Changing an antibody Fv against an actinomycete monooxygenase

The target is an antibiotic biosynthesis monooxygenase from Actinomycetes, possibly a single domain of it: MLVLNRFLVPPDTQDDFREQAHAALAALAGCPGYLSGRLARALEDTAAWTLVTEWESVGAYRRALGNFDVKVHATPLLARSLDEPSAFETLAAAGPGEPVTETASDRAAESWR

The starting heavy and light chains, each numbered sequentially, are: VH: EVKLLESGPGLVQPSQTLSLTCTVSGFSLLDYGVSWVRQPPGKGLEWIAAILLDGIKFYNSALKSRLSINRDTSKSQVFLKMNSLQTEDTAIYFCTRDVEEGVLDYWGPGTMVTVSS VL: DIQMTQSPPSLSASLGDKVTITCQASQDVYNNVAWYQQKPGKAPRQLIRYASQLQLGTPSRFSGSGSGRDFSFSISNVASEDIASYYCLQDYDFDTFGAGTKLEIK

Predicted complex (target, then binder):
């Protein structure tokens, strides 16, 4: 399960944002069921940032949001996310030189938002 | 005091769109999530959607194509829309506070939605 | 999706009896199971979380056990105020309720 948070970060606030994002990643990374995370900035638009985290399950992420360190250090940042789809089921993955691993989807027909 | 209160149209026709509002007080939507749960008359509980404190949204897979959940944190409101209503969507709709680890600790009284011609 | 198979669908008990309700998950949910009580005409109330942890205000005659896929909920010394429907919920991945068990006192 992937969580993609997208942000629009004004240039003069990027050092503060980066500091907050480091604290957010550290808090999330301490939670059971966390697999990986990355903070990244768009190469074409330096105001466009993303925080990508990977989790064992939806439930693992929901439980992480209840953690005290996550509530103090991560939730204020995550609440600044652009209002776009952020929760993604993992349907396929591959490591370096490995075959593609697929996971069946339980998803119903697409919904309108 | 923590409170949740559902409001909605009561009676709607098949194929129409349901719009429900959950108004919360005694807590911030930035601190806790909200789930929607429905119960058809004489039947069991069915979880249908959640919006969590960070704004992430989850939907019941069987209903996902028809559902939309949103919020306005400044107004302490959560909104649920359901398209293409069928008579089988007749139920009491509850909103409930979704705390850490899927705990649904405070519930609204529910609002009855009847889908009928 | 994770299914929760709850049984029995209904129970009839005498005052003072011990009753047991079971739920089976379609996959491992570890200890991520809660139990809810819904009295007639009321919203549900959580009694137990994490399979066995009593919520504040839950009488000690209620208990829960299990892990993995198999879970049990018991009421010792059934009282008239226990007339309700009972639901298990898994919250390991999304939320899925069991079909419920209606408890009646004979």
């Amino acid at each position: 399960m992937l969580v993609l948070n997208r942000f629009l970060v004004p240039p003069d606030t990027q050092d503060d944002f980066r500091e907050q994002a480091h604290a957010a990643l550290a808090a999330l990374a301490g939670c059971p069921g966390y697999l990986s995370g990355r903070l990244a900035r768009a190469l074409e638009d330096t105001a466009a940032w993303t925080l990508v985290t990977e989790w064992e399950s939806v439930g693992a992420y929901r439980r992480a949001l209840g953690n005290f360190d996550v509530k103090v250090h991560a939730t204020p940042l995550l609440a600044r996310s652009l209002d776009e789809p952020s929760a993604f089921e993992t349907l396929a993955a591959a490591g370096p030189g490995e075959p593609v691993t697929e996971t069946a989807s339980d998803r119903a027909a697409e919904s309108w938002r | 005091e923590v409170k949740l209160l559902e409001s909605g149209p009561g009676l709607v026709q098949p194929s129409q769109t349901l719009s429900l509002t959950c108004t919360v007080s005694g807590f911030s939507l930035l601190d806790y999530g909200v789930s929607w749960v429905r119960q058809p008359p004489g039947k069991g509980l069915e979880w249908i959607a959640a919006i969590l404190l960070d704004g992430i949204k989850f939907y019941n897979s069987a209903l996902k194509s028809r559902l939309s959940i949103n919020r306005d944190t400044s107004k302490s409101q959560v909104f649920l829309k359901m398209n293409s209503l069928q008579t089988e969507d007749t139920a009491i709709y509850f909103c409930t506070r979704d705390v850490e680890e899927g705990v649904l600790d405070y519930w609204g009284p529910g609002t009855m939605v009847t889908v009928s011609s | 999706d994770i299914q929760m198979t709850q049984s029995p669908p209904s129970l009839s008990a005498s005052l003072g009896d011990k009753v047991t309700i079971t739920c089976q998950a379609s996959q491992d949910v570890y200890n991520n199971v809660a139990w809810y009580q819904q009295k007639p005409g009321k919203a549900p109330r959580q009694l137990i979380r994490y399979a066995s942890q009593l919520q504040l205000g839950t009488p000690s005659r209620f208990s829960g056990s299990g892990s993995g896929r198999d879970f049990s909920f018991s009421i010792s010394n059934v009282a008239s105020e226990d007339i309700a429907s009972y639901y298990c919920l898994q919250d390991y991945d999304f939320d899925t309720f069991g079909a419920g068990t209606k408890l009646e006192i004979k």

All structures here are computed, and every statement about binding is a prediction drawn from a modeled interface rather than a measurement.

If the binder is given heavy Leu53Tyr + Glu101Trp in the first round, it will likely bind the target worse. In the starting design, heavy Leu53 rests against target Leu65 and Thr75, and heavy Glu101 lies along target Arg63. With both replaced by large aromatics, the model finds no reliable placement for the binder. Crowding is a plausible cause, though it cannot be assigned to either site. The starting design remains the working design.

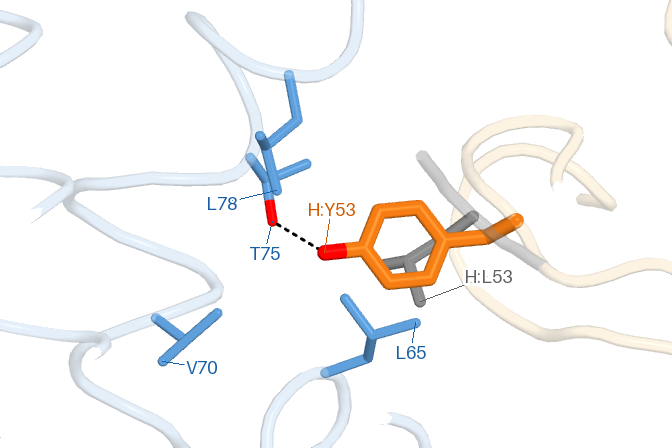
Heavy Leu53Tyr near target Leu65, Val70, Thr75 and Leu78, with the old side chain gray, the new one orange and the target's residues blue. The close-ups each come from a single predicted structure, whose polar contacts are dashed; the description keeps to bonds found in a majority of the models.

In the presence of light Phe94Leu, predicted binding appears enhanced. Both side chains meet target Val58, so the contact stays hydrophobic while becoming smaller and more flexible. Light Asp93 now also settles against Val58, and heavy Leu53 reaches target Lys71. Leucine may let the surfaces fit together more closely than the rigid ring does. The change enters the working design.

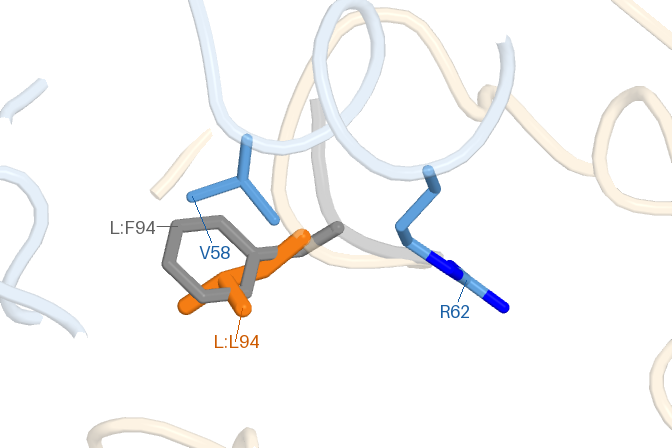
Light Phe94Leu with target Val58 and Arg62.

The predicted outcome of heavy Asp54Gly + light Asp93Leu is a loss of binding. Heavy Asp54 hydrogen-bonds to target Tyr61 and lies against Leu65 and Leu78, whereas glycine only grazes that region. Light Asp93 hydrogen-bonds to the backbone of target Val58, whereas leucine lies against target Glu89 instead. The binder shifts, making some new contacts but pulling heavy Ile56 from target Val3 and Ala87. Removing these polar anchors probably outweighs any relief of repulsion between light Asp93 and target Asp106. Neither change is kept.

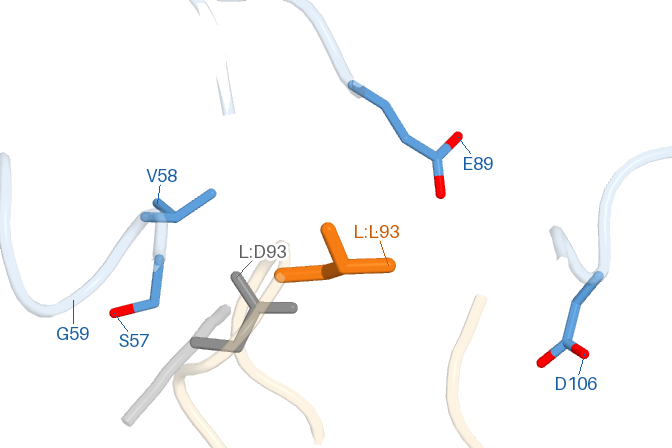
Light Asp93Leu with target Ser57, Val58, Gly59, Glu89 and Asp106.

The next round evaluates heavy Leu53Phe, which is predicted to bind far more weakly than the working design. Leucine fits against target Leu65, Lys71 and Thr75, but phenylalanine leaves the model without a dependable complex. Together with the earlier tyrosine variant, this suggests that the site has little room for an aromatic ring. Leucine stays.

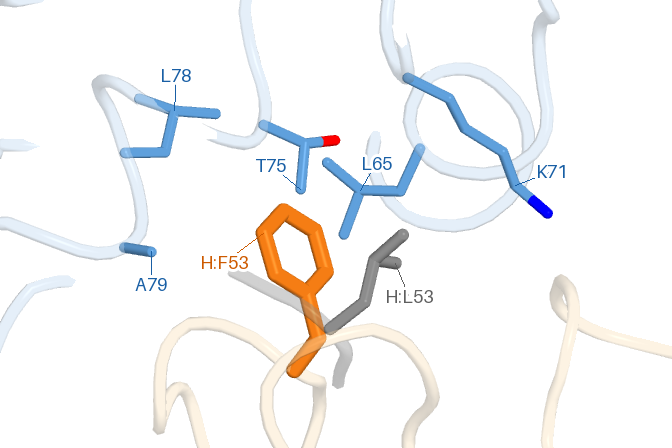
Heavy Leu53Phe with target Leu65, Lys71, Thr75, Leu78 and Ala79.

Set against the working design, the heavy Asp54His variant is expected to bind more weakly. Histidine keeps the hydrogen bond to target Tyr61 and the contacts with Leu65 and Leu78, and even reaches Ala79. Elsewhere, however, salt bridges disappear between heavy Lys57 and target Asp83 and between heavy Glu100 and target Lys71. The larger, mostly neutral side chain may satisfy its neighbors while disturbing the wider fit. Aspartate is retained.

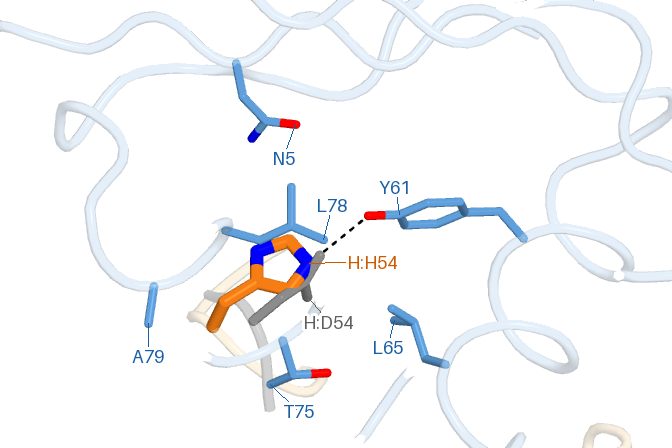
Heavy Asp54His with target Tyr61, Leu65, Thr75, Leu78 and Ala79.

Carrying heavy Asp98Ser + light Asp93Tyr, the binder is predicted to bind far worse than the working design. Serine cannot replace the salt bridge from heavy Asp98 to target Arg62, and tyrosine puts a bulky ring where light Asp93 bonds to the backbone of target Val58. No trustworthy arrangement emerges, so either loss could be responsible. Both aspartates stay.

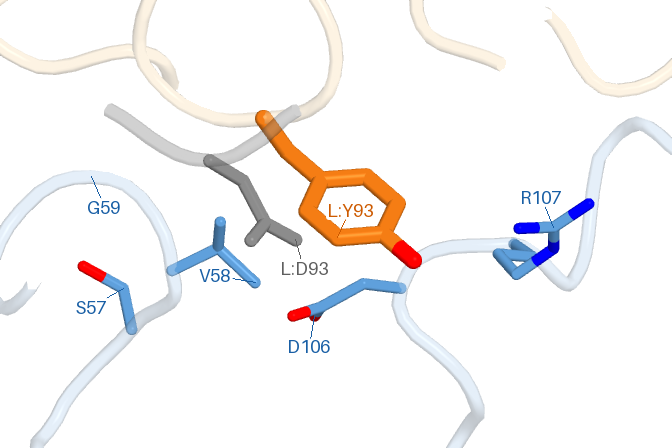
Light Asp93Tyr with target Ser57, Val58, Gly59, Asp106 and Arg107.

Given light Tyr30Lys + Asn32Tyr, the binder will likely bind the target better. Light Tyr30 has no lasting contact, while lysine forms a salt bridge with target Glu56. Light Asn32 hydrogen-bonds to target Arg63, while tyrosine lies against that residue, and aromatic rings generally suit arginine's flat, charged group. Either change could contribute, and both join the working design.

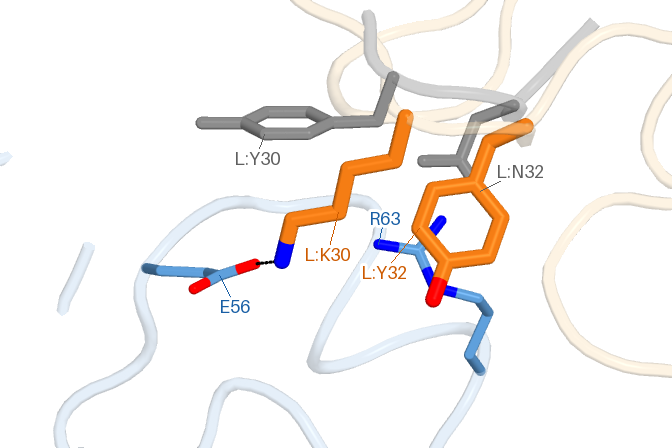
Light Asn32Tyr + Tyr30Lys with target Glu56 and Arg63.

With heavy Leu53Thr + light Tyr92Gln present, predicted binding appears essentially unaffected. Threonine only brushes the target patch around Leu65 and Thr75 that leucine covers. Glutamine gives up the tyrosine's close fit against target Ser57 but preserves the backbone hydrogen bonds to Ser57 and Gly59, although light Asp93 loses its bond to target Val58. The main chain may therefore do much of the work at light position 92. The pair is not adopted.

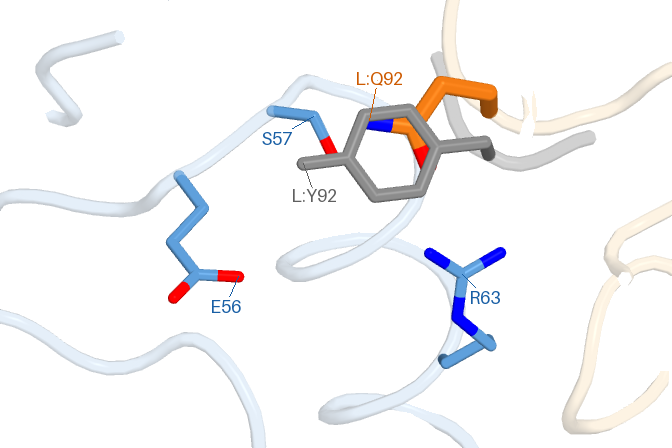
Light Tyr92Gln with target Glu56, Ser57 and Arg63.

The computed outcome of light Tyr32Ser is a large loss of binding. Serine hydrogen-bonds to target Arg63, much as the original asparagine does, but lacks the ring's broad surface. The salt bridge from light Lys30 to target Glu56 also vanishes. This single change suggests that tyrosine both covers the arginine and helps position the neighboring lysine. Tyrosine remains.

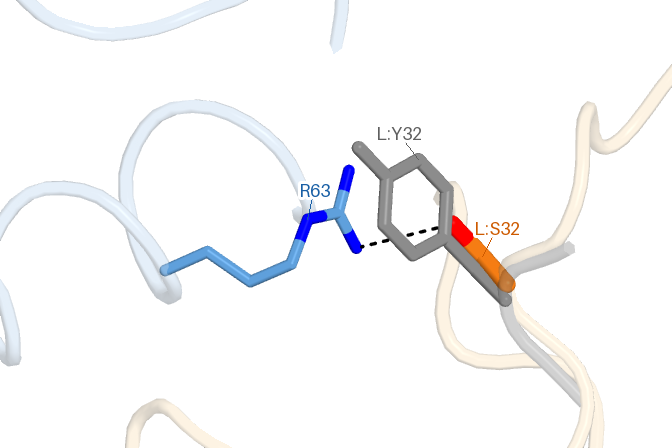
Light Tyr32Ser with target Arg63.

Heavy Asp54Asn + Glu101Asp comes next, and this binder is predicted to bind far more weakly than the working design. Asparagine still hydrogen-bonds to target Tyr61 and meets Leu65, but loses Leu78, and heavy Ile56 leaves target Val3. The shorter acid at heavy position 101 still lies against target Arg63. These modest differences do not fully explain so large a drop, though the lost charge at heavy position 54 may matter. Both changes are dropped.

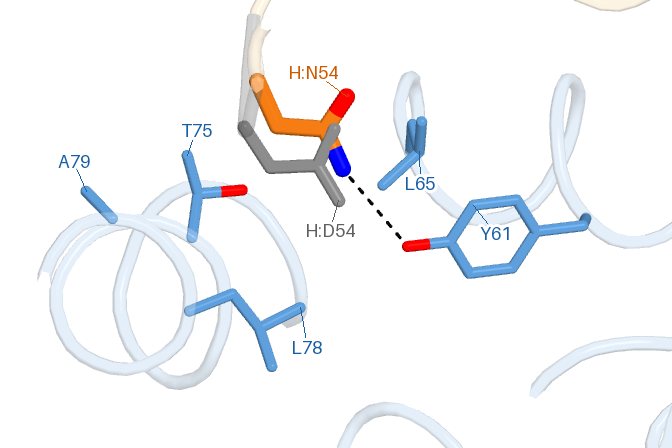
Heavy Asp54Asn with target Tyr61, Leu65, Thr75, Leu78 and Ala79.

Compared with the working design, the heavy Leu53Pro + Phe58Met variant is expected to bind about the same. Proline keeps only target Leu65 among the leucine's partners. Methionine keeps target Val58 but gives up the phenylalanine's contacts with Met1, Arg62 and Ala87. In possible compensation, heavy Ser35 hydrogen-bonds to target Arg62, and heavy Leu52 and Asp54 close against target Tyr61. The working design is unchanged.

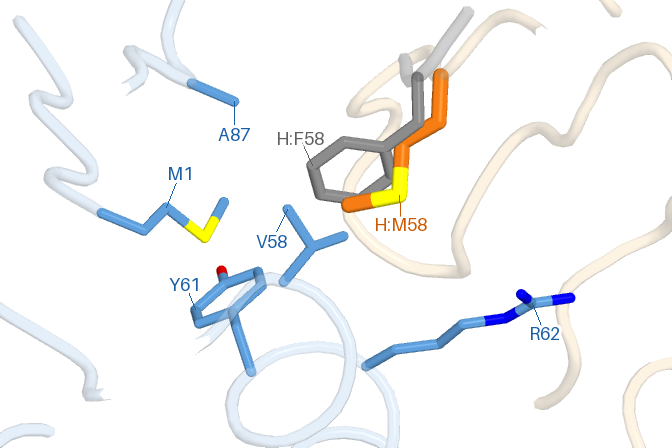
Heavy Phe58Met with target Met1, Val58, Tyr61, Arg62 and Ala87.

Carrying heavy Asp98Glu + Glu100Pro, the binder is predicted to bind like the working design. The longer acid at heavy position 98 maintains the salt bridge to target Arg62, which suggests that charge matters more here than exact length. Heavy Glu100 only skims target Gly66 in this comparison, while proline sits against Leu65 and Gly66. The added contact brings no evident advantage, and neither change goes forward.

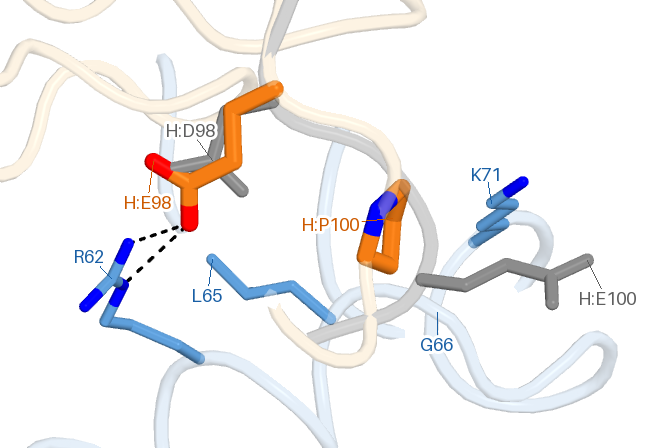
Heavy Glu100Pro + Asp98Glu with target Arg62, Leu65, Gly66 and Lys71.

If the binder receives heavy Leu52Ile, it will likely bind far worse. Isoleucine retains the leucine's contacts with target Arg62 and Leu65 and adds Tyr61. Yet heavy Ile56 loses target Val3, and heavy Phe58 loses target Ala87. Moving the branch nearer the backbone may displace the rest of this loop, at a cost exceeding the local gain. Leucine is kept.

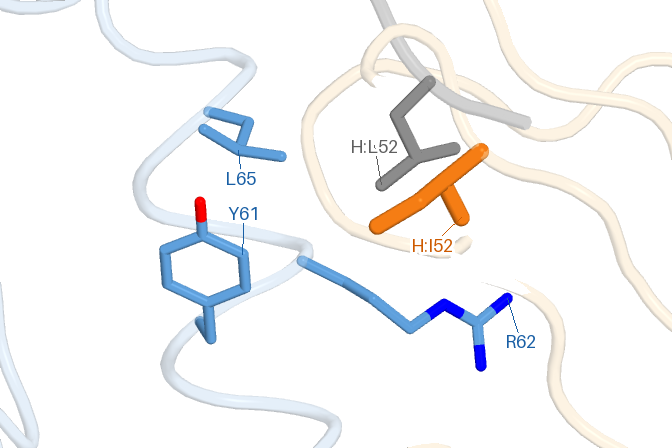
Heavy Leu52Ile with target Tyr61, Arg62 and Leu65.

In the presence of heavy Asp31Thr + light Tyr92Gly, predicted binding appears greatly diminished. Heavy position 31 goes from a glancing contact with target Lys71 to a backbone hydrogen bond. Glycine keeps the backbone bond to target Ser57 but loses the side-chain contact there and the bond to Gly59, and light Asp93 no longer rests against target Val58. Since glutamine preserves those backbone bonds, glycine's flexibility is a plausible culprit, although it is not tested alone. The pair is discarded.

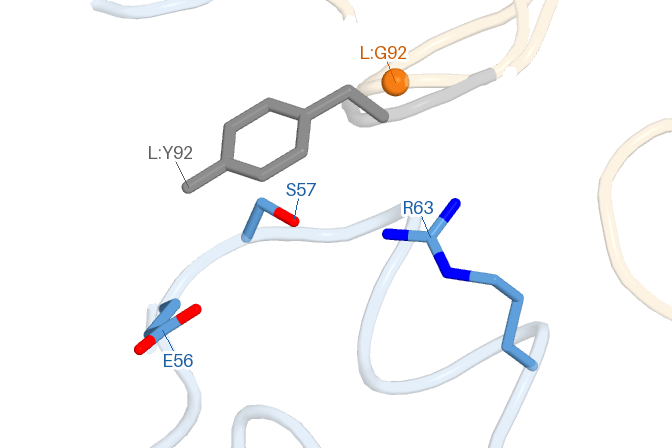
Light Tyr92Gly with target Glu56, Ser57 and Arg63.

The predicted outcome of heavy Leu30Thr + light Gln55Glu is a gain in binding. Neither position holds a persistent contact with the target before or after, so the contacts do not explain the result. An indirect effect on loop shape or overall charge is possible. Both changes pass into the working design.

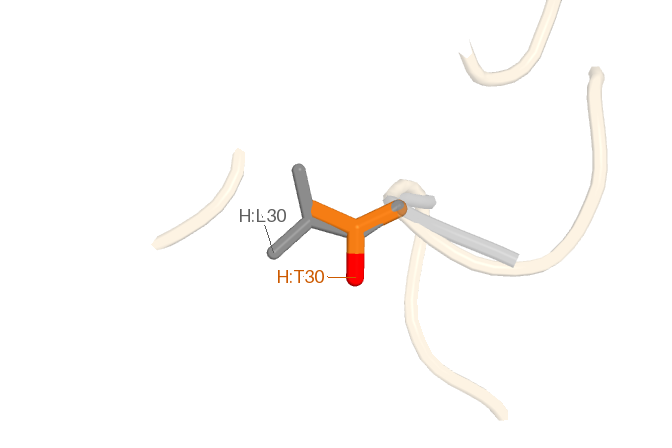
Heavy Leu30Thr, with no target residue close enough to be drawn.

The following round evaluates heavy Val99Ser + Glu100Asp, predicted to bind about as strongly as the working design. Neither valine nor serine at heavy position 99 engages the target consistently. At heavy position 100, glutamate here lies against target Gly66 and forms a salt bridge with Lys71, and aspartate does the same. The preserved chemistry fits the unchanged outcome, and the pair is left out.

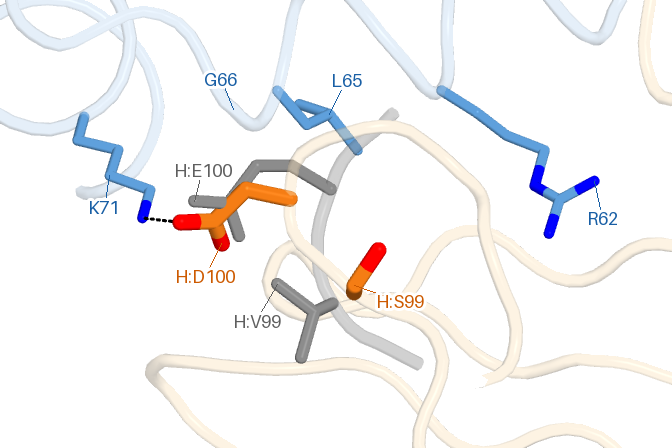
Heavy Glu100Asp + Val99Ser with target Arg62, Leu65, Gly66 and Lys71.

Against the working design, the heavy Asp54Ser + light Tyr32Val variant is expected to bind far more weakly. Serine loses the hydrogen bond to target Tyr61 and makes only faint contact nearby, while heavy Ile56 again leaves target Val3. Valine still meets target Arg63, but without an aromatic face. New contacts from light Tyr50 to target Arg63 and from light Asp91 to target Arg62 apparently fail to compensate. Both positions have proved sensitive alone, so either may contribute, and neither change is kept.

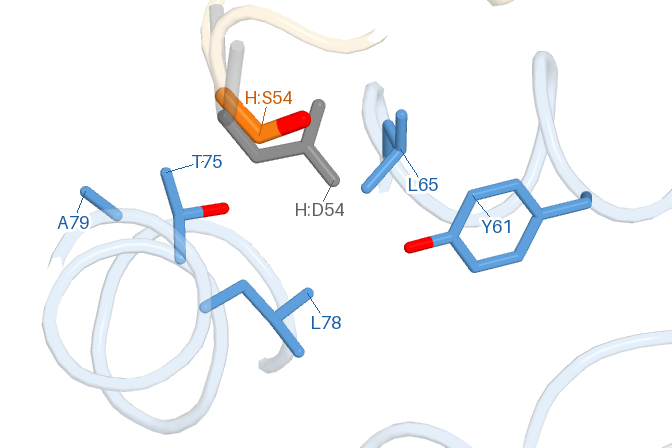
Heavy Asp54Ser with target Tyr61, Leu65, Thr75, Leu78 and Ala79.

Carrying heavy Val103Ile, the binder is predicted to bind worse than the working design. Neither side chain makes a stable contact with the target, which leaves the loss unexplained by the interface. The extra carbon may disturb the antibody's own loop. Valine stays.

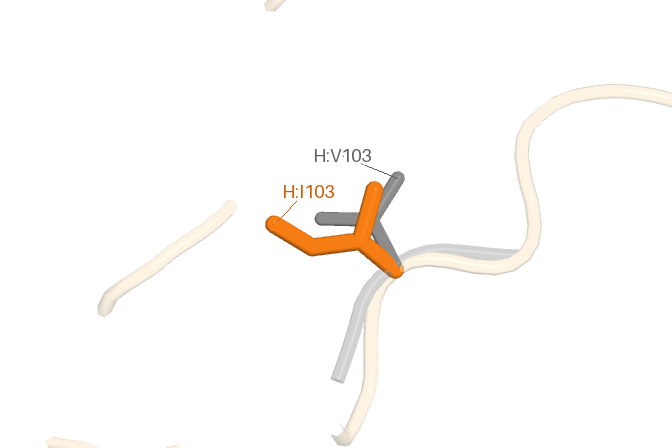
Heavy Val103Ile, with no target residue close enough to be drawn.

The best design overall carries heavy Leu30Thr and light Tyr30Lys + Asn32Tyr + Gln55Glu + Phe94Leu. It is predicted to bind far better than the start, with a confidently modeled interface, and its sequence is: VH: EVKLLESGPGLVQPSQTLSLTCTVSGFSLTDYGVSWVRQPPGKGLEWIAAILLDGIKFYNSALKSRLSINRDTSKSQVFLKMNSLQTEDTAIYFCTRDVEEGVLDYWGPGTMVTVSS VL: DIQMTQSPPSLSASLGDKVTITCQASQDVKNYVAWYQQKPGKAPRQLIRYASQLELGTPSRFSGSGSGRDFSFSISNVASEDIASYYCLQDYDLDTFGAGTKLEIK

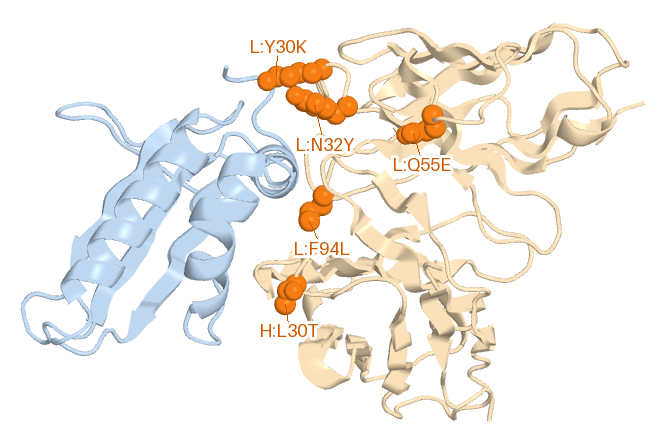
The whole final complex, with the target pale blue, the binder pale orange and side chains that differ from the start as orange spheres.

For this target, the predictions favor a binder that combines closely fitted hydrophobic side chains with complementary charges around the helical stretch from Val58 to Gly66. Target Arg62 is met by acids at heavy 98 and light 95. Target Arg63 is best served by tyrosine at light 32, alongside light Asp91 and heavy Glu101. Target Glu56 pairs with lysine at light 30, and target Val58 suits leucine over phenylalanine at light 94. Light Asp93 and the main chain of light 92 hold target Ser57 through Gly59.

On the heavy side, the predictions favor leucine at 52 against target Leu65, a non-aromatic residue at 53 and aspartate at 54 beside target Tyr61, where every replacement tried belongs to a weaker variant. Heavy Ile56 and Phe58 cover the patch around target Val3 and Ala87, while heavy Lys57, Lys64 and Glu100 pair with target Asp83, Glu89 and Lys71, respectively. Heavy 58 and 100 appear comparatively tolerant.

The predictions disfavor aromatic rings at heavy 53, isoleucine at heavy 52 or 103 and a small residue at light 32. On the weaker evidence of paired changes, they also disfavor glycine at light 92 and removing the acid at heavy 98 or light 93. Above all, they favor preserving the fit of whole loops, since a side chain can gain a contact while its neighbors lose theirs.